# Fitting an antibody to a Rubrivirga cold-shock domain

The site on this Rubrivirga CSD (cold-shock domain) protein posed a chemical problem: its strands and loops mixed hydrophobic side chains with charged ones, while its glycines offered only backbone. An antibody Fv had to cover the oily patches without stranding polar groups away from water.

Target sequence: MIKGTITQFDARRGTGFVRHHRGDHGIPFSLRHAADHDLAHGDAVEFTVRGGKAGVAAHGVRRVRATS

Starting design: VH: QVQLVQSGAEVKKPGSSVKVSCKASGGSLRFSNISWVRQAPGQGLEWMGWILPVNGQTNYAQKFQGRVIITADESSNTAYMELNSLKSEDTAVYYCAKHEYLDPSPRSPGSGYVKAIWGQGTMVTVSS VL: DIVLTQTPLSLPVSLGDQASISCRSSQSLVDSDGDNDLHWYLQKPGQSPKLLIYKASNRFSGVPDRFSGSGSGTDFTLKISRVEAEDLGVYFCSQNPISSPETFGAGTKLELK

Predicted starting complex, target first:
């Protein structure tokens, strides 16, 4: 699992971007392939990356629990 | 800003192989498809394949399947294209290109990717 | 494969002229988001292609506003309102790889009369 932050999220479309801190761009994702459905801008998340015919996408996106 | 710098020109004999490198600076290749496209002298552009460096996933054009090997090395931030069993018709300029997501709005994954950043090209000449 | 047909193949101009280049696709290029996945590049002699217009009508960063793209479905046009010396070269249309393989038009050479 790769860690990152949600940098944009469109709740109507169910799509957004995640960014790894060393990445040079946001990676698009869809809630259809996310593990959590209540995601928001600024959430710390973990995910996997898949290449596809149209380009790179994030899969299995879910919020990282805070450690206390 | 990301720049792609390719290895120098090569002169090859028929039947040999060539390996062209594409090194990125100013940004990482890790999370981007890196495509290879060639252009024969006086001709148009022909897509050869791409790699996703983070997981090594590749996709090759059917014409080049079995002859092309595209790889990436994360430690050197470099992609490579190897073309085997060279023929005179493989004489061309070979380009690497990095896909960029240009749509500022979140949309379906992959709909916003375009080849925005290209290397300078590598001339490969195949002659006896 | 999707075939992209450009016309004209050569376009002689004087500096200051308006120029218009056509790209016709063998299939509709409208994707599932309603965008036209047709892009325009300029290749100057001895240089790599440079992105000008993406998704039919959007100027890439740093591209002057004398360049405009239009069209939808199968018919697309690139216009240059006032040709400058730095605009000379070969223009290519391409369809973005929603499916493999990506294809390119044969190019239009913009050159001085």
């Amino acid at each position: 699992m790769i860690k990152g932050t949600i940098t944009q999220f469109d709740a109507r479309r169910g799509t957004g971007f995640v960014r790894h801190h060393r990445g040079d761009h946001g990676i698009p994702f869809s809630l259809r392939h996310a593990a959590d459905h209540d995601l928001a801008h600024g959430d710390a998340v973990e995910f996997t990356v898949r290449g596809g015919k149209a380009g790179v996408a994030a899969h299995g996106v879910r919020r990282v629990r805070a450690t206390s | 800003q990301v720049q792609l710098v390719q290895s120098g020109a090569e002169v090859k004999k028929p039947g040999s192989s060539v390996k062209v490198s594409c090194k990125a600076s100013g940004g990482s290749l890790r999370f981007s498809n890196i495509s290879w496209v060639r252009q024969a002298p006086g001709q148009g552009l022909e897509w050869m394949g791409w790699i996703l460096p983070v997981n090594g996933q590749t996709n090759y054009a059917q014409k080049f399947q079995g002859r092309v090997i595209i790889t990436a090395d994360e430690s050197s931030n470099t992609a490579y294209m190897e073309l085997n069993s060279l023929k005179s018709e493989d004489t061309a300029v070979y380009y690497c290109a990095k896909h960029e997501y240009l749509d500022p709005s979140p949309r379906s994954p992959g709909s916003g990717y375009v080849k925005a950043i290209w290397g300078q090209g590598t001339m490969v000449t195949v002659s006896s | 494969d999707i075939v992209l047909t450009q016309t004209p193949l050569s376009l002689p101009v004087s500096l200051g002229d308006q120029a218009s280049i056509s790209c016709r696709s063998s299939q509709s290029l409208v994707d599932s988001d309603g965008d036209n996945d047709l892009h325009w590049y300029l290749q100057k002699p001895g240089q790599s292609p440079k992105l000008l217009i993406y998704k039919a009508s959007n100027r890439f960063s740093g591209v002057p506003d004398r360049f405009s793209g239009s069209g939808s479905g199968t018919d697309f046009t690139l216009k240059i309102s006032r040709v400058e010396a730095e605009d000379l070269g070969v223009y290519f249309c391409s369809q973005n790889p929603i499916s493999s393989p990506e294809t390119f038009g044969a190019g239009t050479k913009l050159e001085l009369k």

All structures and binding effects here were computed, and none is an experimental finding. Numbering runs sequentially along each chain. Antibody residues carry VH or VL, and unprefixed residues are the target's. Each design was built on the best one so far, the working design, and compared with it.

## 1. VH N33T, Y101W and S105G

VH Tyr101 lay against Phe17 and Pro28. VH Asn33 grazed Gly52, Gly55 and Val56, and VH Ser105 grazed Gln8 and Phe17. The replacements were expected to leave the complex about as stable, and were not kept. Tryptophan met the same partners as tyrosine, so its larger ring apparently added little, while threonine made no lasting contact.

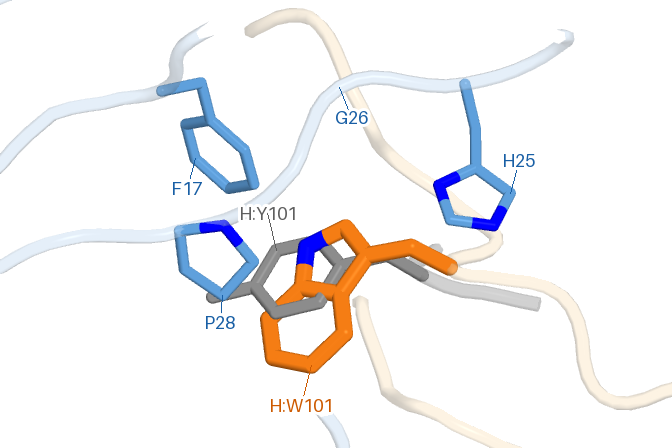
VH Y101W near Phe17 and Pro28, with the old side chain gray, the new one orange and target residues blue. Only one of the repeated predictions is pictured each time, with dashes for its possible hydrogen bonds; the description keeps to bonds found in a majority of the models.

## 2. VH Q57L and S108A

VH Gln57 hydrogen-bonded to the Gly51 backbone, while VH Ser108 had no regular partner. The pair was predicted to make a poorer binder and was dropped. No reliable pose emerged, but leucine's side chain cannot hydrogen-bond, a plausible cost.

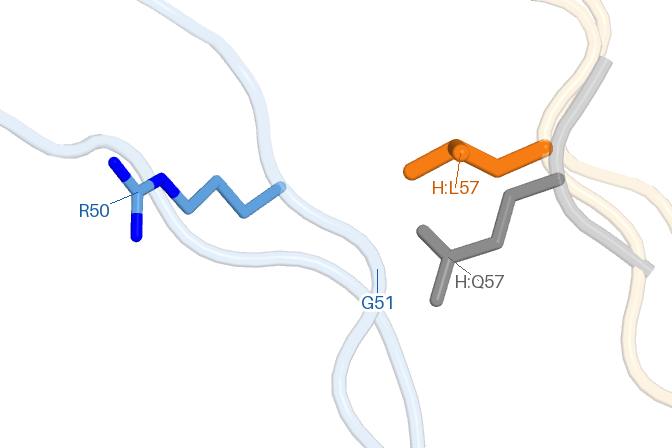
VH Q57L beside Arg50 and Gly51.

## 3. VH F31Y and G110V

VH Phe31 nestled among Ile2, His20, Ile27 and Val49, its backbone bonded to His25. VH Gly110 skimmed Pro28, Ala54 and Gly55. The modelled interface became neither clearly stronger nor weaker, so the working design stood. Tyrosine packed only against His20 and valine merely brushed Ala54; the contacts did not explain why this cost so little.

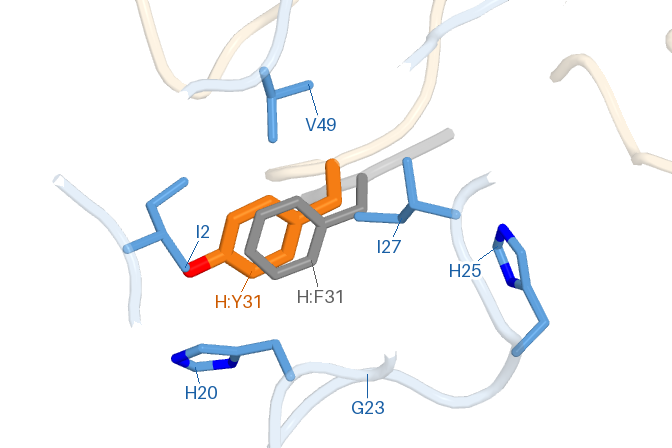
VH F31Y with Ile2, His20, Ile27 and Val49.

## 4. VH G27L and N33D

VH Gly27 just reached Asp24, and VH Asn33 sat lightly by Gly52, Gly55 and Val56. The replacements left the predicted hold far looser and were discarded. The pose was uncertain, though a carboxylate beside Val56 may have been costly to strip of water.

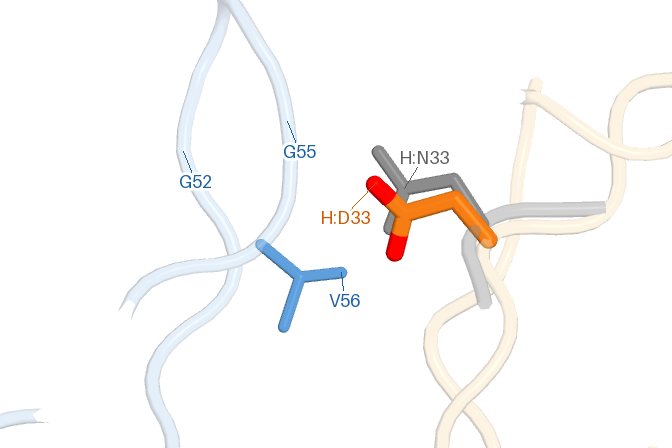
VH N33D laid onto the earlier pose, near Gly52, Gly55 and Val56.

## 5. VH S28G and Y113I

VH Ser28 grazed Asp24. VH Tyr113 covered Pro28, Ala54, Gly55 and Val56 and hydrogen-bonded to the Val56 backbone. The pair seemed unfavorable to predicted binding and was set aside. No dependable pose resulted; isolated from everything else, isoleucine offers neither tyrosine's flat face nor its hydroxyl, which may have mattered.

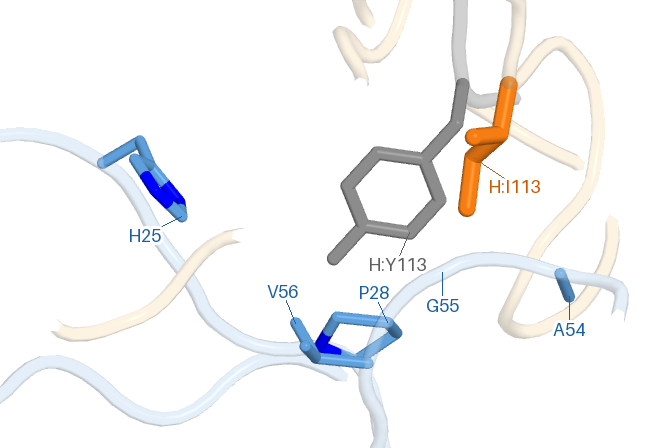
VH Y113I with Pro28, Ala54, Gly55 and Val56.

## 6. VH F31R, N55R and S108Q

VH Phe31 occupied its largely hydrophobic patch, VH Asn55 brushed Val49 and Arg50, and VH Ser108 was free. In the model, these replacements hurt binding badly and were rejected. The pose was unresolved, but positive charges facing that patch and Arg50 were likely liabilities.

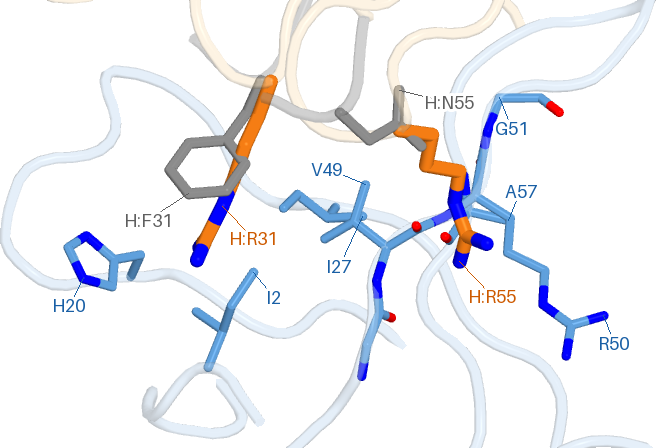
VH F31R and N55R laid onto the earlier pose, near Ile2, Ile27, Val49 and Arg50.

## 7. VH N33L and P106V

VH Asn33 scarcely met the target. VH Pro106 rested on Thr15, Gly16 and Phe17, with a backbone hydrogen bond to Thr15. The pair was expected to strengthen the complex, and this became the working design. Leucine packed against Gly55 and Val56, while valine retained proline's contacts and added Gln8 and Asp10. Fuller nonpolar packing probably helped, though neither replacement was tested alone.

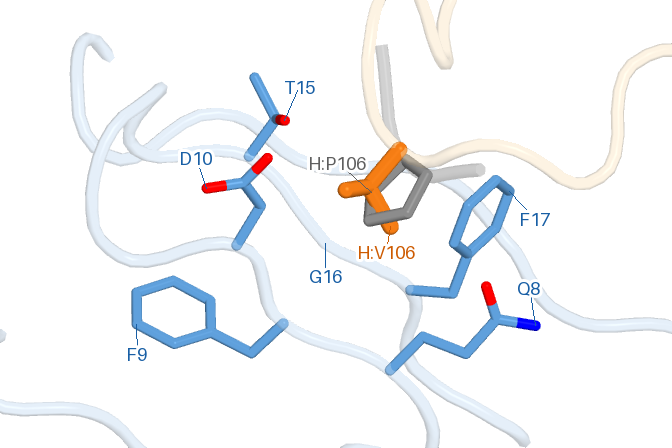
VH P106V with Gln8, Asp10, Thr15, Gly16 and Phe17.

## 8. VH S105D, VH S108Q and VL I98E

VH Ser105 grazed Phe17, VH Ser108 remained free, and VL Ile98 leaned on Ala54. The result was predicted to be a better binder, and all three were carried forward. Their own contacts hardly changed, leaving the cause unclear. Nearby, VH Tyr101 traded Phe17 packing for a hydrogen bond to the Val56 backbone, VH Pro104 reached Phe17, and VH Val106 exchanged Gly16 for Phe9, suggesting that CDR-H3 had resettled.

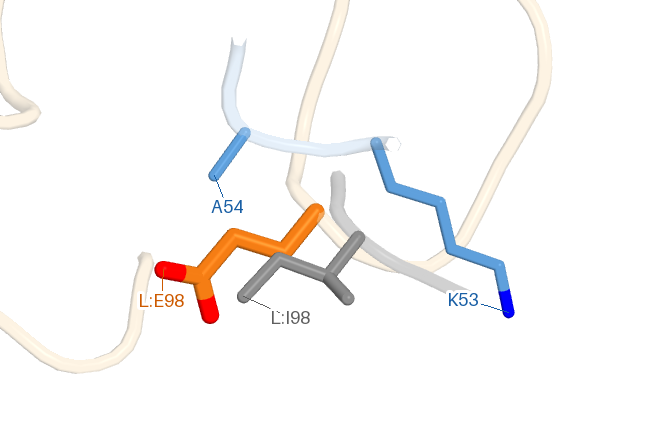
VL I98E beside Lys53 and Ala54.

## 9. VH F31Y and L52D

VH Phe31 held its patch, now including Gly23, and VH Leu52 lay across Val49, Arg50 and Val56. Under these replacements the computed interface became far weaker, and they were abandoned. No trustworthy pose was found. Since tyrosine had been tolerated in design 3, aspartate between two target valines was the likelier culprit.

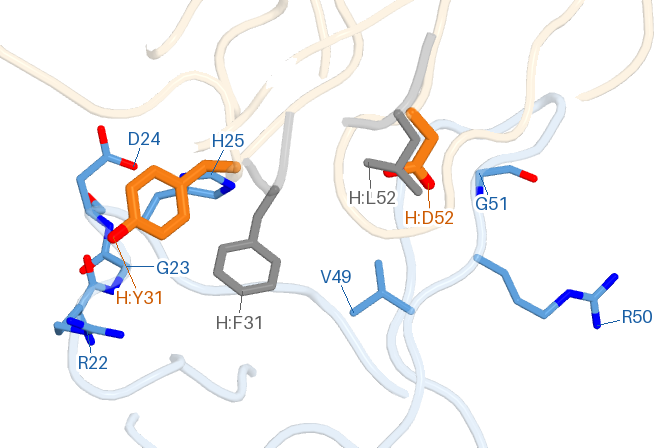
VH F31Y and L52D laid onto the earlier pose, near His25, Val49 and Arg50.

## 10. VH F31Q and L52I

VH Phe31 and VH Leu52 both packed against Val49, joining their neighboring patches. The pair left the predicted grip much looser and was not retained. Without a credible pose the cause remained open: glutamine brought polarity to an oily surface, and isoleucine's branching may have fitted poorly.

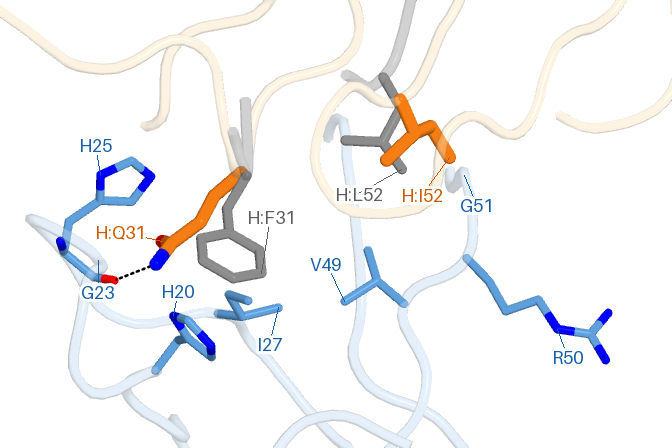
VH F31Q and L52I near His20, Ile27, Val49 and Arg50.

## 11. VH R107Q and P109T

VH Arg107 lay along Arg13, and VH Pro109 touched Thr15, Phe17 and Pro28. The replacements appeared unfavorable to modelled binding and were dropped. Neither new residue held a steady contact, and VH Pro104 left Phe17. Losing proline's rigidity or arginine's long packing surface may have outweighed any relief from charge repulsion.

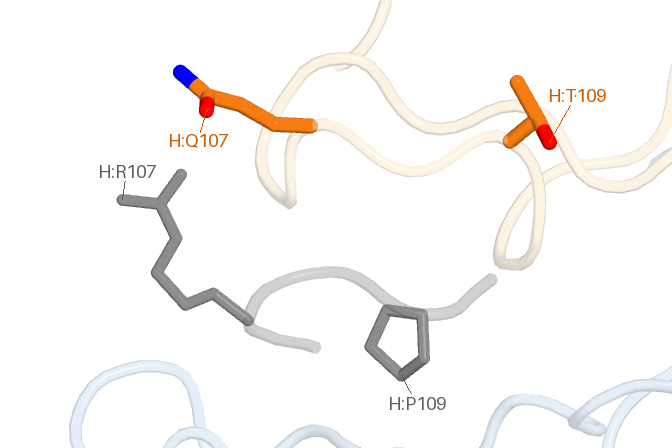
VH P109T and R107Q, with the old binder laid onto the new pose and no target residue close enough to draw.

## 12. VH Y101N and P104V

VH Tyr101 packed on Pro28 and bonded to the Val56 backbone, while VH Pro104 touched Phe17. By prediction the pair helped binding, and it entered the working design. Both new residues only skimmed the target. However, VH His99 gained a hydrogen bond to the Ala54 backbone, VH Leu33 reached Ala54, and VH Tyr113 settled on Pro28. The benefit was probably indirect, and came despite VH Phe31 losing Gly23 and its His25 bond.

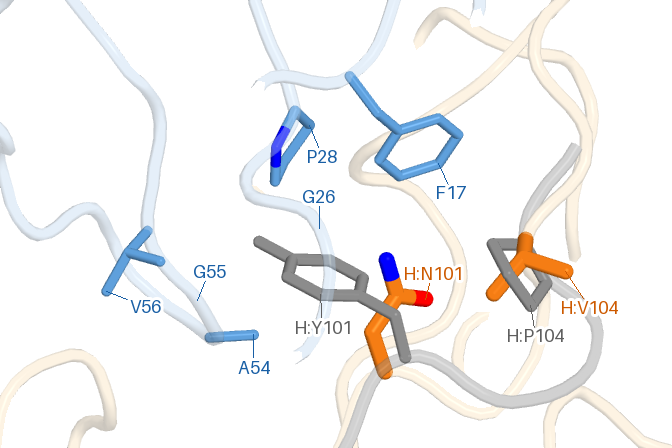
VH Y101N and P104V near Phe17, Pro28, Ala54 and Val56.

## 13. VH H99L and N101Y

VH His99 packed and hydrogen-bonded at Ala54, whereas VH Asn101 grazed Phe17. The replacements were expected to weaken the complex greatly and were discarded. Tyrosine lay against Phe17, but the new leucine found no partner and VH Leu33 lost Ala54. A loosened hold on Ala54 was the likely cause, with the blame unassigned between the two.

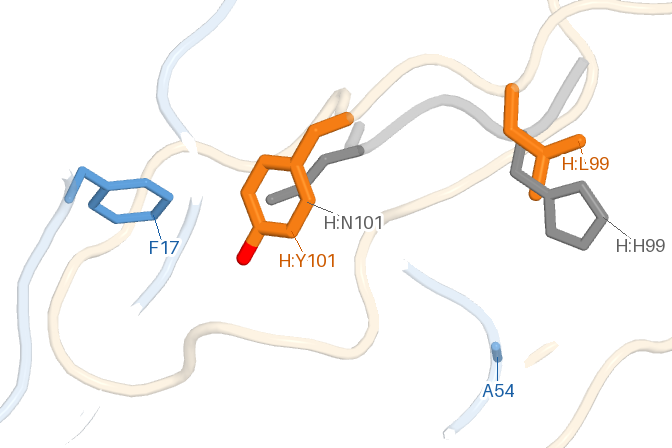
VH N101Y and H99L with Phe17 and Ala54.

## 14. VH F31Y, VH V106I and VL N96F

VH Phe31 sat in its patch and VL Asn96 touched Ala54. VH Val106 contacted Gln8, Phe9, Asp10 and Phe17 and bonded to Thr15. The result was predicted to be a poorer binder and was not kept. Tyrosine added a hydrogen bond to His20 and phenylalanine still met Ala54. Isoleucine lost Phe17, however, and VH Arg107 lost a backbone bond to Arg13, so the extra bulk may have displaced the loop.

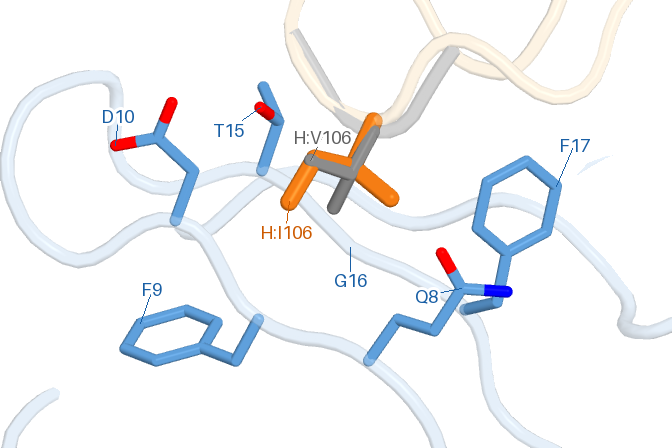
VH V106I with Gln8, Phe9, Asp10, Thr15 and Phe17.

## 15. VH L33E, L52F and Y113K

VH Leu33, VH Leu52 and VH Tyr113 converged on Val56 and covered its neighbors. Under the replacements the predicted interface became much weaker, and they were rejected. No pose was convincing, but two charges and a bulkier ring probably suited this close nonpolar packing badly.

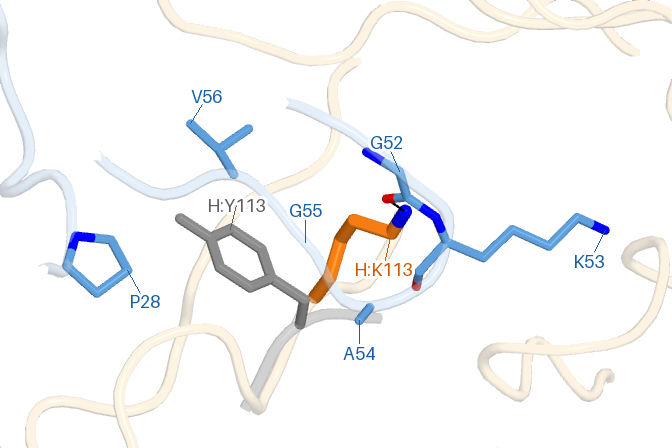
VH Y113K near Pro28, Ala54, Gly55 and Val56.

## 16. VH F31I and P109Y

VH Phe31 spanned Ile2, His20, Ile27 and Val49, and VH Pro109 met Thr15, Phe17 and Pro28. The pair left the computed hold far looser and was dropped. Isoleucine missed Ile27, and tyrosine swapped Phe17 for Phe29 and Ser30. VH Glu100 gained a bond to His25, but VH Leu33 and VH His99 lost interactions with Ala54, and VH Leu52 with Val56, suggesting a shifted fit.

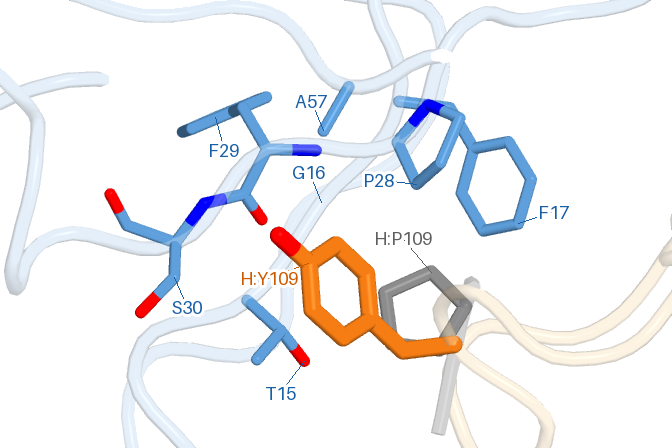
VH P109Y with Thr15, Phe17, Pro28, Phe29 and Ser30.

## 17. VH F31V and G110A

VH Phe31 again filled its patch, while VH Gly110 brushed Pro28. The replacements seemed unfavorable to predicted binding and were set aside. Alanine packed on Pro28, but valine kept only Ile27, apparently too small to span the patch, and VH Leu33 lost Ala54.

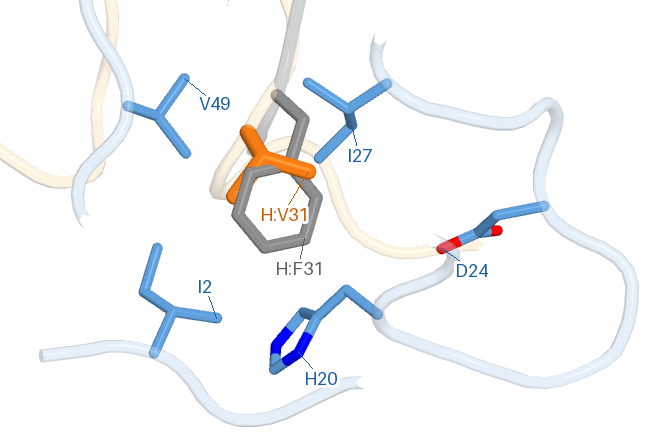
VH F31V with Ile2, His20, Ile27 and Val49.

## What the predictions favored

Design 12 was best overall and was predicted to bind far better than the start, with a confidently modelled interface. It carried VH N33L, Y101N, P104V, S105D, P106V and S108Q, plus VL I98E.

Final design: VH: QVQLVQSGAEVKKPGSSVKVSCKASGGSLRFSLISWVRQAPGQGLEWMGWILPVNGQTNYAQKFQGRVIITADESSNTAYMELNSLKSEDTAVYYCAKHENLDVDVRQPGSGYVKAIWGQGTMVTVSS VL: DIVLTQTPLSLPVSLGDQASISCRSSQSLVDSDGDNDLHWYLQKPGQSPKLLIYKASNRFSGVPDRFSGSGSGTDFTLKISRVEAEDLGVYFCSQNPESSPETFGAGTKLELK

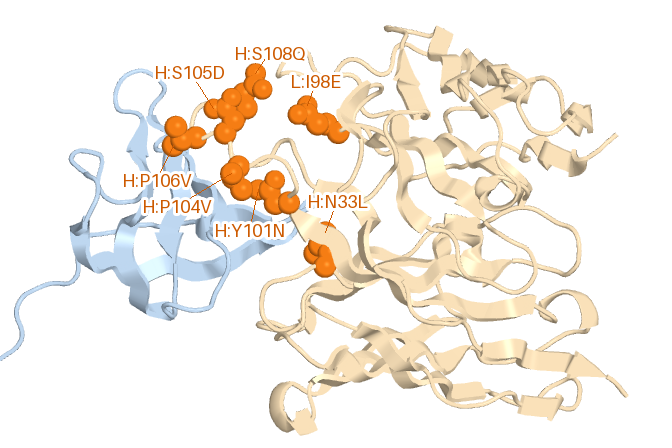
The final complex, target pale blue and binder pale orange, with side chains changed from the start as orange spheres.

Because replacements came in groups, these preferences were inferences. The predictions favored an aromatic ring at VH 31 over Ile2, His20, Ile27 and Val49, with leucines at VH 33 and 52 and tyrosine at VH 113 around Val56. Near Phe17 they favored compact residues, valine at VH 106 and proline at VH 109, with VH Arg107 alongside Arg13.

Polar side chains suited exposed target backbone: VH Asn55 at Val49, VH Gln57 at Gly51 and VH His99 at Ala54. VH 101 needed no large ring. The predictions argued against charges on the nonpolar patches, smaller or polar residues at VH 31, extra bulk at VH 106 or 109, and giving up the backbone hydrogen bonds at Gly51 and Ala54.